Client: The target is a NET domain-containing protein from a viral metagenome, possibly just one domain of it: MDTQTKNPLTEEETPRPPPPPPPPIDVNKLIKKLEKEGMEKTALLNSKEIDDPNIMIHELTKIMTDGDKEFKEKTGRNMTYAEMRAAYG

The starting nanobody, numbered sequentially along its chain, is: DVQLQESGGGLVQAGGSLRLSCAASGSISSFLFMGWWRQAPGKEREFVARITKKGSTGLADSVKGRFTISIDSAENTLALQMNRLKPEDTAVYYCFAYRLRMYWGQGTQVTVSS

Predicted structure:
Amino acid sequence: MDTQTKNPLTEEETPRPPPPPPPPIDVNKLIKKLEKEGMEKTALLNSKEIDDPNIMIHELTKIMTDGDKEFKEKTGRNMTYAEMRAAYG
Amino acid sequence: DVQLQESGGGLVQAGGSLRLSCAASGSISSFLFMGWWRQAPGKEREFVARITKKGSTGLADSVKGRFTISIDSAENTLALQMNRLKPEDTAVYYCFAYRLRMYWGQGTQVTVSS
């Protein structure tokens, strides 16, 4: 029965150690890099005055999915929703 | 600035239907396009549907024939009609809109039980 009463904190049983941290990468710096690159690519798309919204949607989606891939390759995980908002709006 | 607010999420049985709405703080006609993405726990974000200012639509293959995207100009809302729902449609659904940049809503949970 898992009726866990609080155990004294003066001794500890060591549980399985947490997994090692991912490689040394500054996630906030990566998000800002992706935001900057995304804004630059979006500004370039806007300057082309593309008439076909389907082309714009495709190109904007590609910016985001390429950024998602880079994030996953460098961090080993997907962006959280908050990180996606910070990078892409 | 633009704010997007989703509504209409909830729990529904497989085979059922649900209609999501997204209200925008500004005129919806000002966006070049709007749409829906979704994200299930532990999975990548997935495009669902989009609609352009001129009414052209595009849907993901996984939802074609089951979902319909539309704009209600009178209510200034974007809608996603979801029919024949499956458990794999369970996700948080996010409204998005584009005008010089992307805007995103906070999401609404859709849960499809068998």
């Amino acid at each position: 029965m898992d009726t866990q009463t609080k155990n004294p904190l003066t001794e500890e049983e060591t549980p399985r150690p947490p997994p090692p941290p991912p490689p040394p990468i500054d996630v906030n710096k990566l998000i800002k890099k992706l935001e900057k690159e995304g804004m630059e690519k979006t500004a370039l798309l806007n300057s082309k005055e593309i008439d076909d919204p389907n082309i714009m949607i495709h190109e904007l989606t590609k910016i985001m999915t390429d950024g998602d891939k880079e994030f996953k390759e460098k961090t080993g995980r997907n962006m959280t929703y908050a990180e996606m908002r910070a990078a892409y709006g | 600035d633009v704010q997007l607010q989703e509504s209409g999420g909830g729990l529904v049985q497989a085979g059922g239907s649900l209609r999501l709405s997204c209200a925008a703080s500004g005129s919806i006609s000002s966006f070049l396009f709007m749409g829906w993405w979704r994200q299930a726990p532990g999975k990548e974000r997935e495009f669902v549907a989009r609609i352009t200012k001129k009414g052209s639509t595009g849907l993901a293959d996984s939802v074609k024939g089951r979902f319909t995207i539309s704009i209600d100009s009178a209510e200034n809302t974007l809608a996603l009609q979801m029919n024949r729902l499956k458990p794999e449609d369970t996700a948080v659904y996010y409204c998005f809109a584009y005008r010089l940049r992307m805007y995103w809503g906070q999401g609404t949970q859709v849960t499809v039980s068998s």

Consultant: Every structure and every effect on binding here comes from a model's predictions, with nothing measured at the bench.

Client: What does Leu100→Gly do in the binder's CDR3? The leucine's backbone hydrogen-bonds to target Asn46.

Consultant: The variant comes out about level in the prediction, so the starting design remains the parent, the one we build on. Glycine only grazes target Thr42 and Asn46, which suggests that leucine's contact adds little.

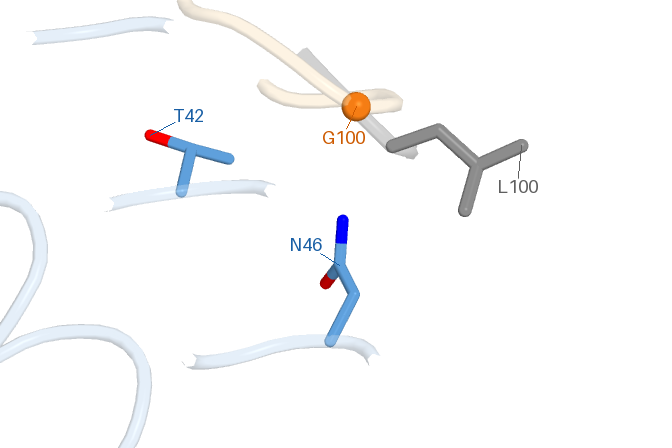
Leu100→Gly, with the old side chain in gray, the new residue in orange, and target Thr42 and Asn46 in blue. Here and below, any dashes link polar atoms that lie close in one sampled model; the description keeps to bonds found in a majority of the models.

Client: And Arg50→Tyr in CDR2? The arginine hydrogen-bonds to target Asn54 and rests against Ile57.

Consultant: It outperforms the parent in silico and takes its place. Tyrosine keeps both interactions and also lies against Asn54. Its ring probably covers this helical surface better than a flexible, charged chain.

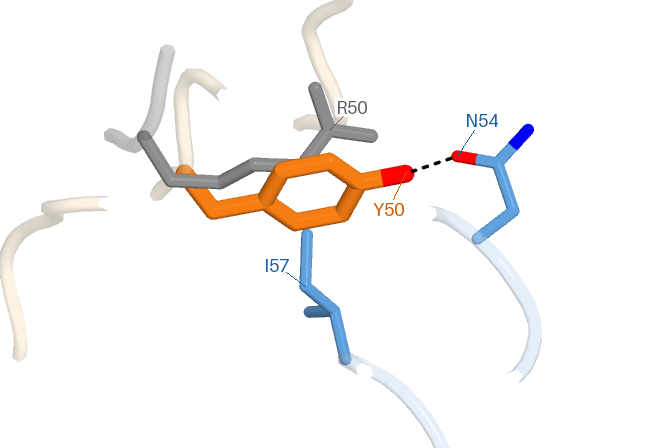
Arg50→Tyr beside target Asn54 and Ile57.

Client: Binder Tyr98, in CDR3, hydrogen-bonds to target Asn46 and contacts Met56 and Leu60. What about Tyr98→Asn?

Consultant: The calculation disfavors it. Asparagine still bonds to Asn46 but loses Met56 and Leu60, and the binder shifts on the target. The hydrogen bond alone seems insufficient.

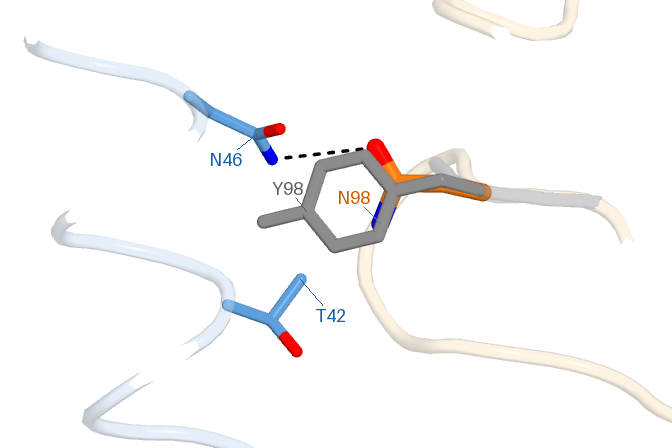
Tyr98→Asn near target Thr42 and Asn46, with the old binder overlaid on the new pose.

Client: In this parent, binder Leu100 leans on target Asn46. How does Leu100→Ser fare?

Consultant: It comes out behind in the prediction, although serine's backbone hydrogen-bonds to Asn46. Since glycine is tolerated in the earlier parent, lost bulk is an unconvincing reason, and the contacts leave this unexplained.

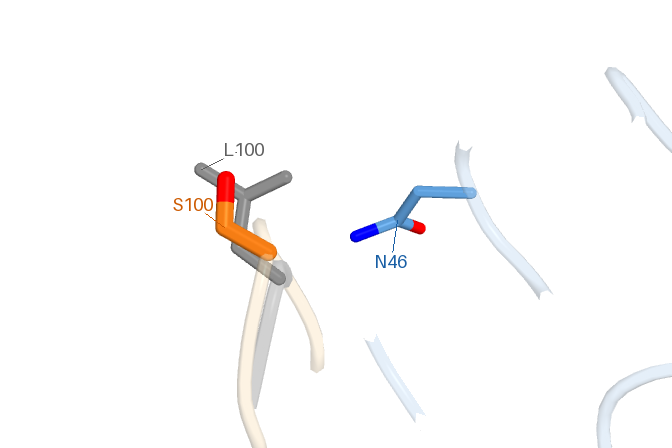
Leu100→Ser next to target Asn46.

Client: What of Leu32→Gln in CDR1? That leucine has no consistent target contact in the parent.

Consultant: This variant is superior by the score and becomes the parent. Glutamine merely brushes target Asn46. Elsewhere, binder Tyr94 meets target Met84, and binder Trp104 gains a backbone-to-backbone hydrogen bond with target Gly89. The benefit may be indirect, or a polar residue may suit a position with little to bury.

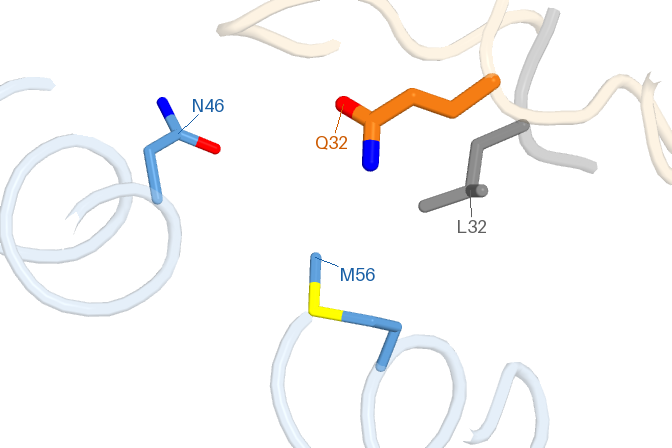
Leu32→Gln with target Asn46 and Met56.

Client: Next door, binder Phe33 sits against target Met56, Ile57 and Leu60. What happens with Phe33→Val?

Consultant: It underperforms in silico. Valine hardly reaches those residues. It is hydrophobic too, but apparently too short to span this nonpolar patch.

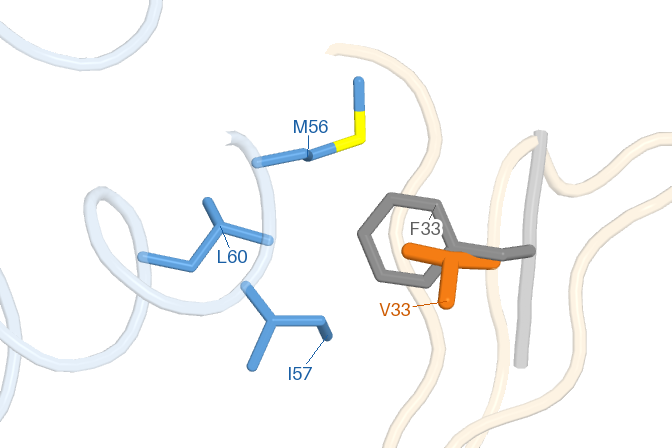
Phe33→Val facing target Met56, Ile57 and Leu60.

Client: Binder Tyr50 now contacts target Pro53, Asn54 and Ile57, with a hydrogen bond to Asn54. What does the reverse swap, Tyr50→Arg, give?

Consultant: It falls far behind in the prediction. Arginine retains Pro53, Ile57 and the hydrogen bond, but no longer lies snugly against Asn54. That again points to the value of the ring's broad face.

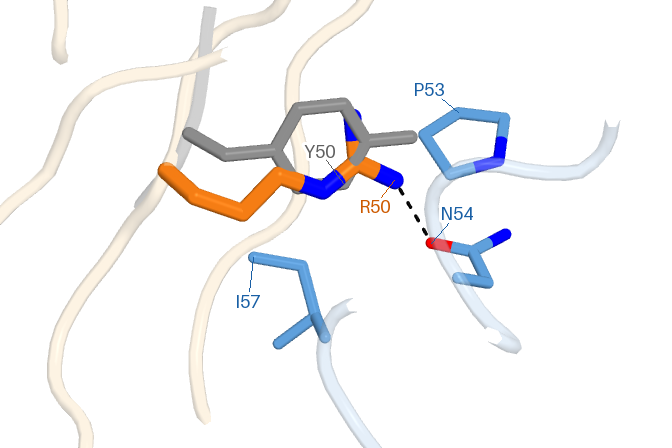
Tyr50→Arg alongside target Pro53, Asn54 and Ile57.

Client: How about Phe96→Tyr in CDR3, where the phenylalanine presses on target Leu60?

Consultant: The calculation strongly disfavors it. Tyrosine loses Leu60 and only skims target Ile57, while binder Met102 loses target Tyr88. The added hydroxyl may be hard to accommodate in such nonpolar surroundings.

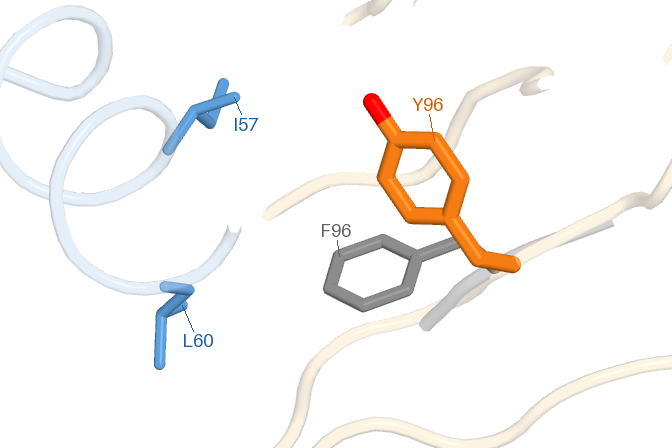
Phe96→Tyr near target Ile57 and Leu60.

Client: Binder Met102, also in CDR3, nestles among target Leu60, Met64 and Tyr88. And Met102→Val?

Consultant: That is far inferior by the score. Valine keeps Leu60 and Met64 but misses Tyr88, and binder Phe96 comes off Leu60. Methionine's length and flexibility probably let it bridge these target helices.

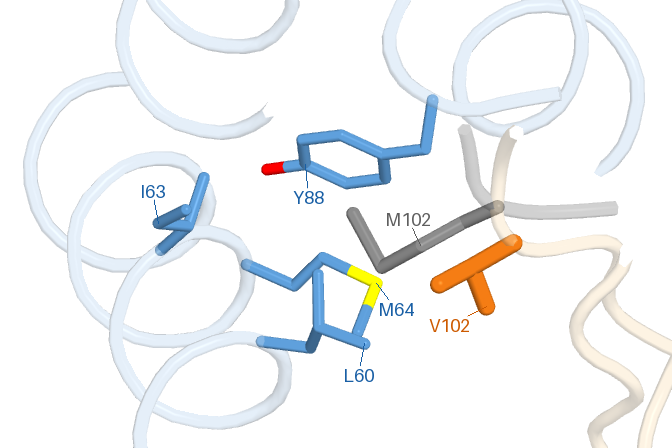
Met102→Val with target Leu60, Ile63, Met64 and Tyr88.

Client: What about Tyr98→Val, replacing the tyrosine that bonds to target Asn46 and covers Met56 and Leu60?

Consultant: It underperforms by a wide margin in silico. Valine makes only glancing contact with target Thr42, Asn46 and Leu60. A new salt bridge from binder Arg101 to target Glu35 apparently cannot make up for the lost packing and hydrogen bond.

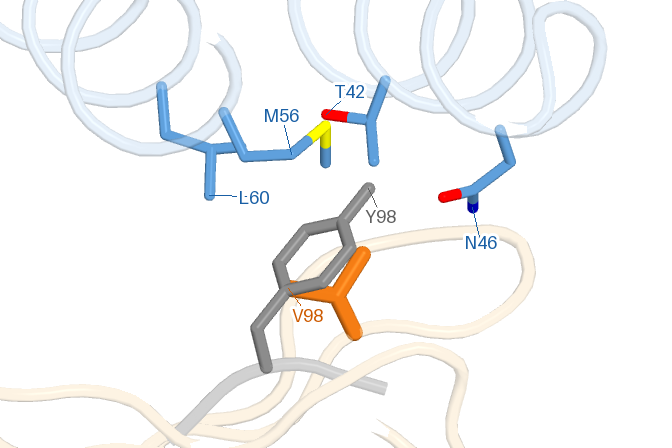
Tyr98→Val amid target Thr42, Asn46, Met56 and Leu60.

Client: And Tyr50→Lys, at the tyrosine lying on target Pro53, Asn54 and Ile57?

Consultant: The prediction puts it far behind. Lysine holds only Ile57, and the hydrogen bond to Asn54 is gone. As with arginine, a flexible cation seems a poor substitute for the ring.

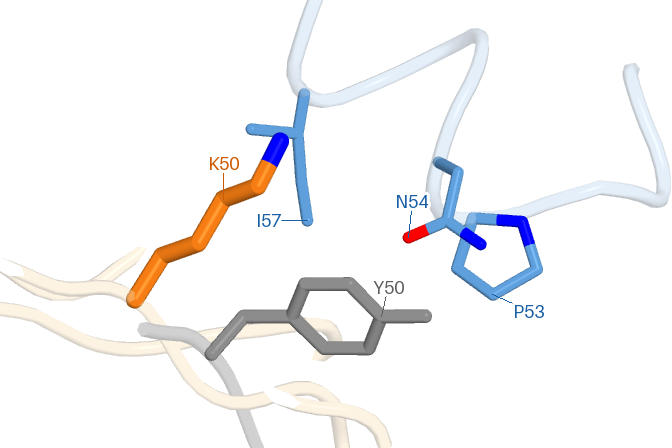
Tyr50→Lys beside target Pro53, Asn54 and Ile57.

Client: Binder Thr52, in CDR2, touches target Pro53. What does Thr52→Trp do?

Consultant: It is strongly favored by the calculation and is carried forward as the parent. Tryptophan spreads over target Asp51, Pro53 and Met56 and hydrogen-bonds to Asp51. The large indole likely suits this junction of loop and helix by offering both surface and a hydrogen-bond donor. The gain comes even though binder Tyr50 loses its bond to target Asn54, and binder Arg45 its salt bridge to target Asp68.

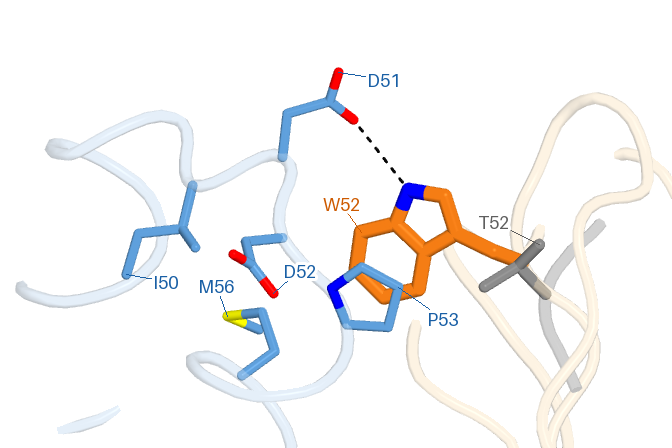
Thr52→Trp with target Ile50, Asp51, Asp52, Pro53 and Met56.

Client: That leaves binder Tyr50 resting on target Pro53 and Ile57. How does Tyr50→Val compare?

Consultant: By the score it is far inferior. Valine touches the same residues, but binder Phe33 and Trp37 lose target Ile57, and binder Trp52 no longer lies against target Asp51. The tyrosine may therefore also help position its neighbors.

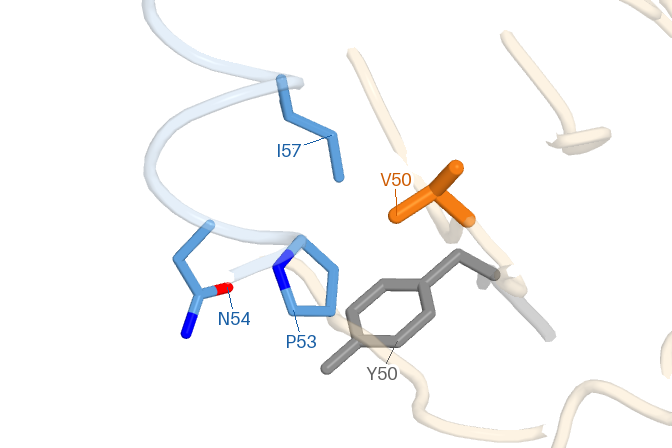
Tyr50→Val near target Pro53, Asn54 and Ile57.

Client: Binder Tyr98 still bonds to target Asn46 and meets Met56 and Leu60. What about Tyr98→Lys?

Consultant: It underperforms heavily in silico. Lysine keeps all those interactions, so the contacts don't account for the drop. Possibly it is costly to hold a flexible, charged chain against nonpolar residues.

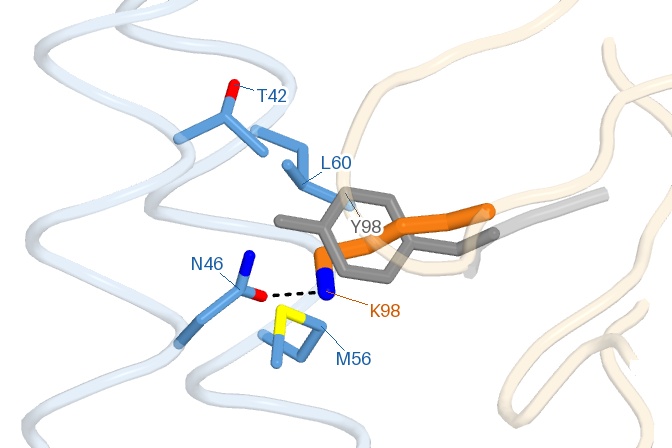
Tyr98→Lys among target Thr42, Asn46, Met56 and Leu60.

Client: And Trp52→Asn? The tryptophan bonds to target Asp51 and also covers Pro53 and Met56.

Consultant: That swap comes out far behind in the prediction. Asparagine, like the original threonine, reaches only Pro53, supporting the idea that this site rewards a large ring.

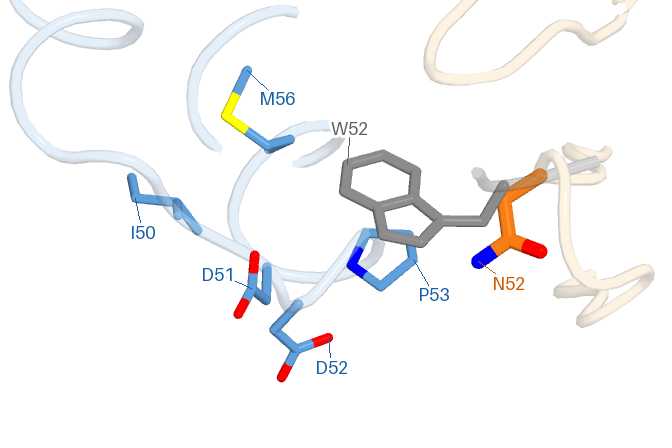
Trp52→Asn beside target Ile50, Asp51, Asp52, Pro53 and Met56.

Client: Binder Phe96 only grazes target Leu60 in this parent. What does Phe96→Gln give?

Consultant: It is disfavored by the calculation. Glutamine finds no lasting target contact, and binder Met102 again loses target Tyr88. Taken with the tyrosine variant, this suggests that phenylalanine supports the nonpolar packing around it.

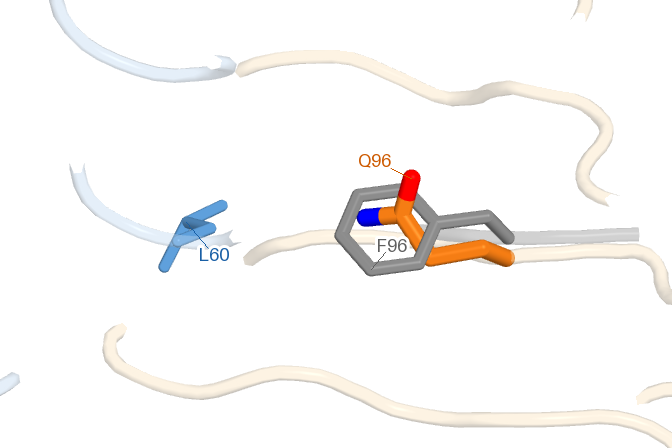
Phe96→Gln near target Leu60.

Client: Which design is best overall?

Consultant: The one carrying Leu32→Gln/Arg50→Tyr/Thr52→Trp. It far outperforms the start in silico, and its interface is predicted with confidence.

Its sequence is: DVQLQESGGGLVQAGGSLRLSCAASGSISSFQFMGWWRQAPGKEREFVAYIWKKGSTGLADSVKGRFTISIDSAENTLALQMNRLKPEDTAVYYCFAYRLRMYWGQGTQVTVSS

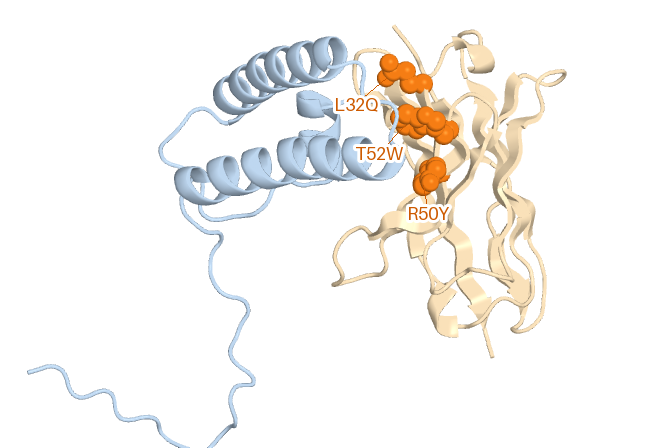
The whole final complex, with the target in pale blue, the binder in pale orange, and binder Gln32, Tyr50 and Trp52 as orange spheres.

Client: So what does this target want from a binder?

Consultant: The predictions favor broad, mostly aromatic coverage of the target helix bearing Pro53, Met56, Ile57, Leu60 and Met64. On the binder, that means phenylalanine at 33 and 96, tyrosine at 50, and a long, flexible methionine at 102 that extends to target Tyr88. Rings that also hydrogen-bond are preferred at the edges of this patch: binder Trp52 with target Asp51, and binder Tyr98 with target Asn46. Glutamine is favored over leucine at binder position 32, while position 100 tolerates glycine but fares worse with serine.

The modelled framework contributes too, although no variant tests it. Binder Trp37 and Phe47 meet target Ile57, binder Tyr94 and Gly105 engage target Tyr81, and binder Trp104 lies among target Met64, Met84, Arg85 and Gly89.

The predictions argue against smaller side chains at binder positions 33, 50, 52, 98 and 102, positive charges at 50 and 98, and polar groups at 96. Keeping a hydrogen bond does not appear to compensate for giving up a well-placed ring.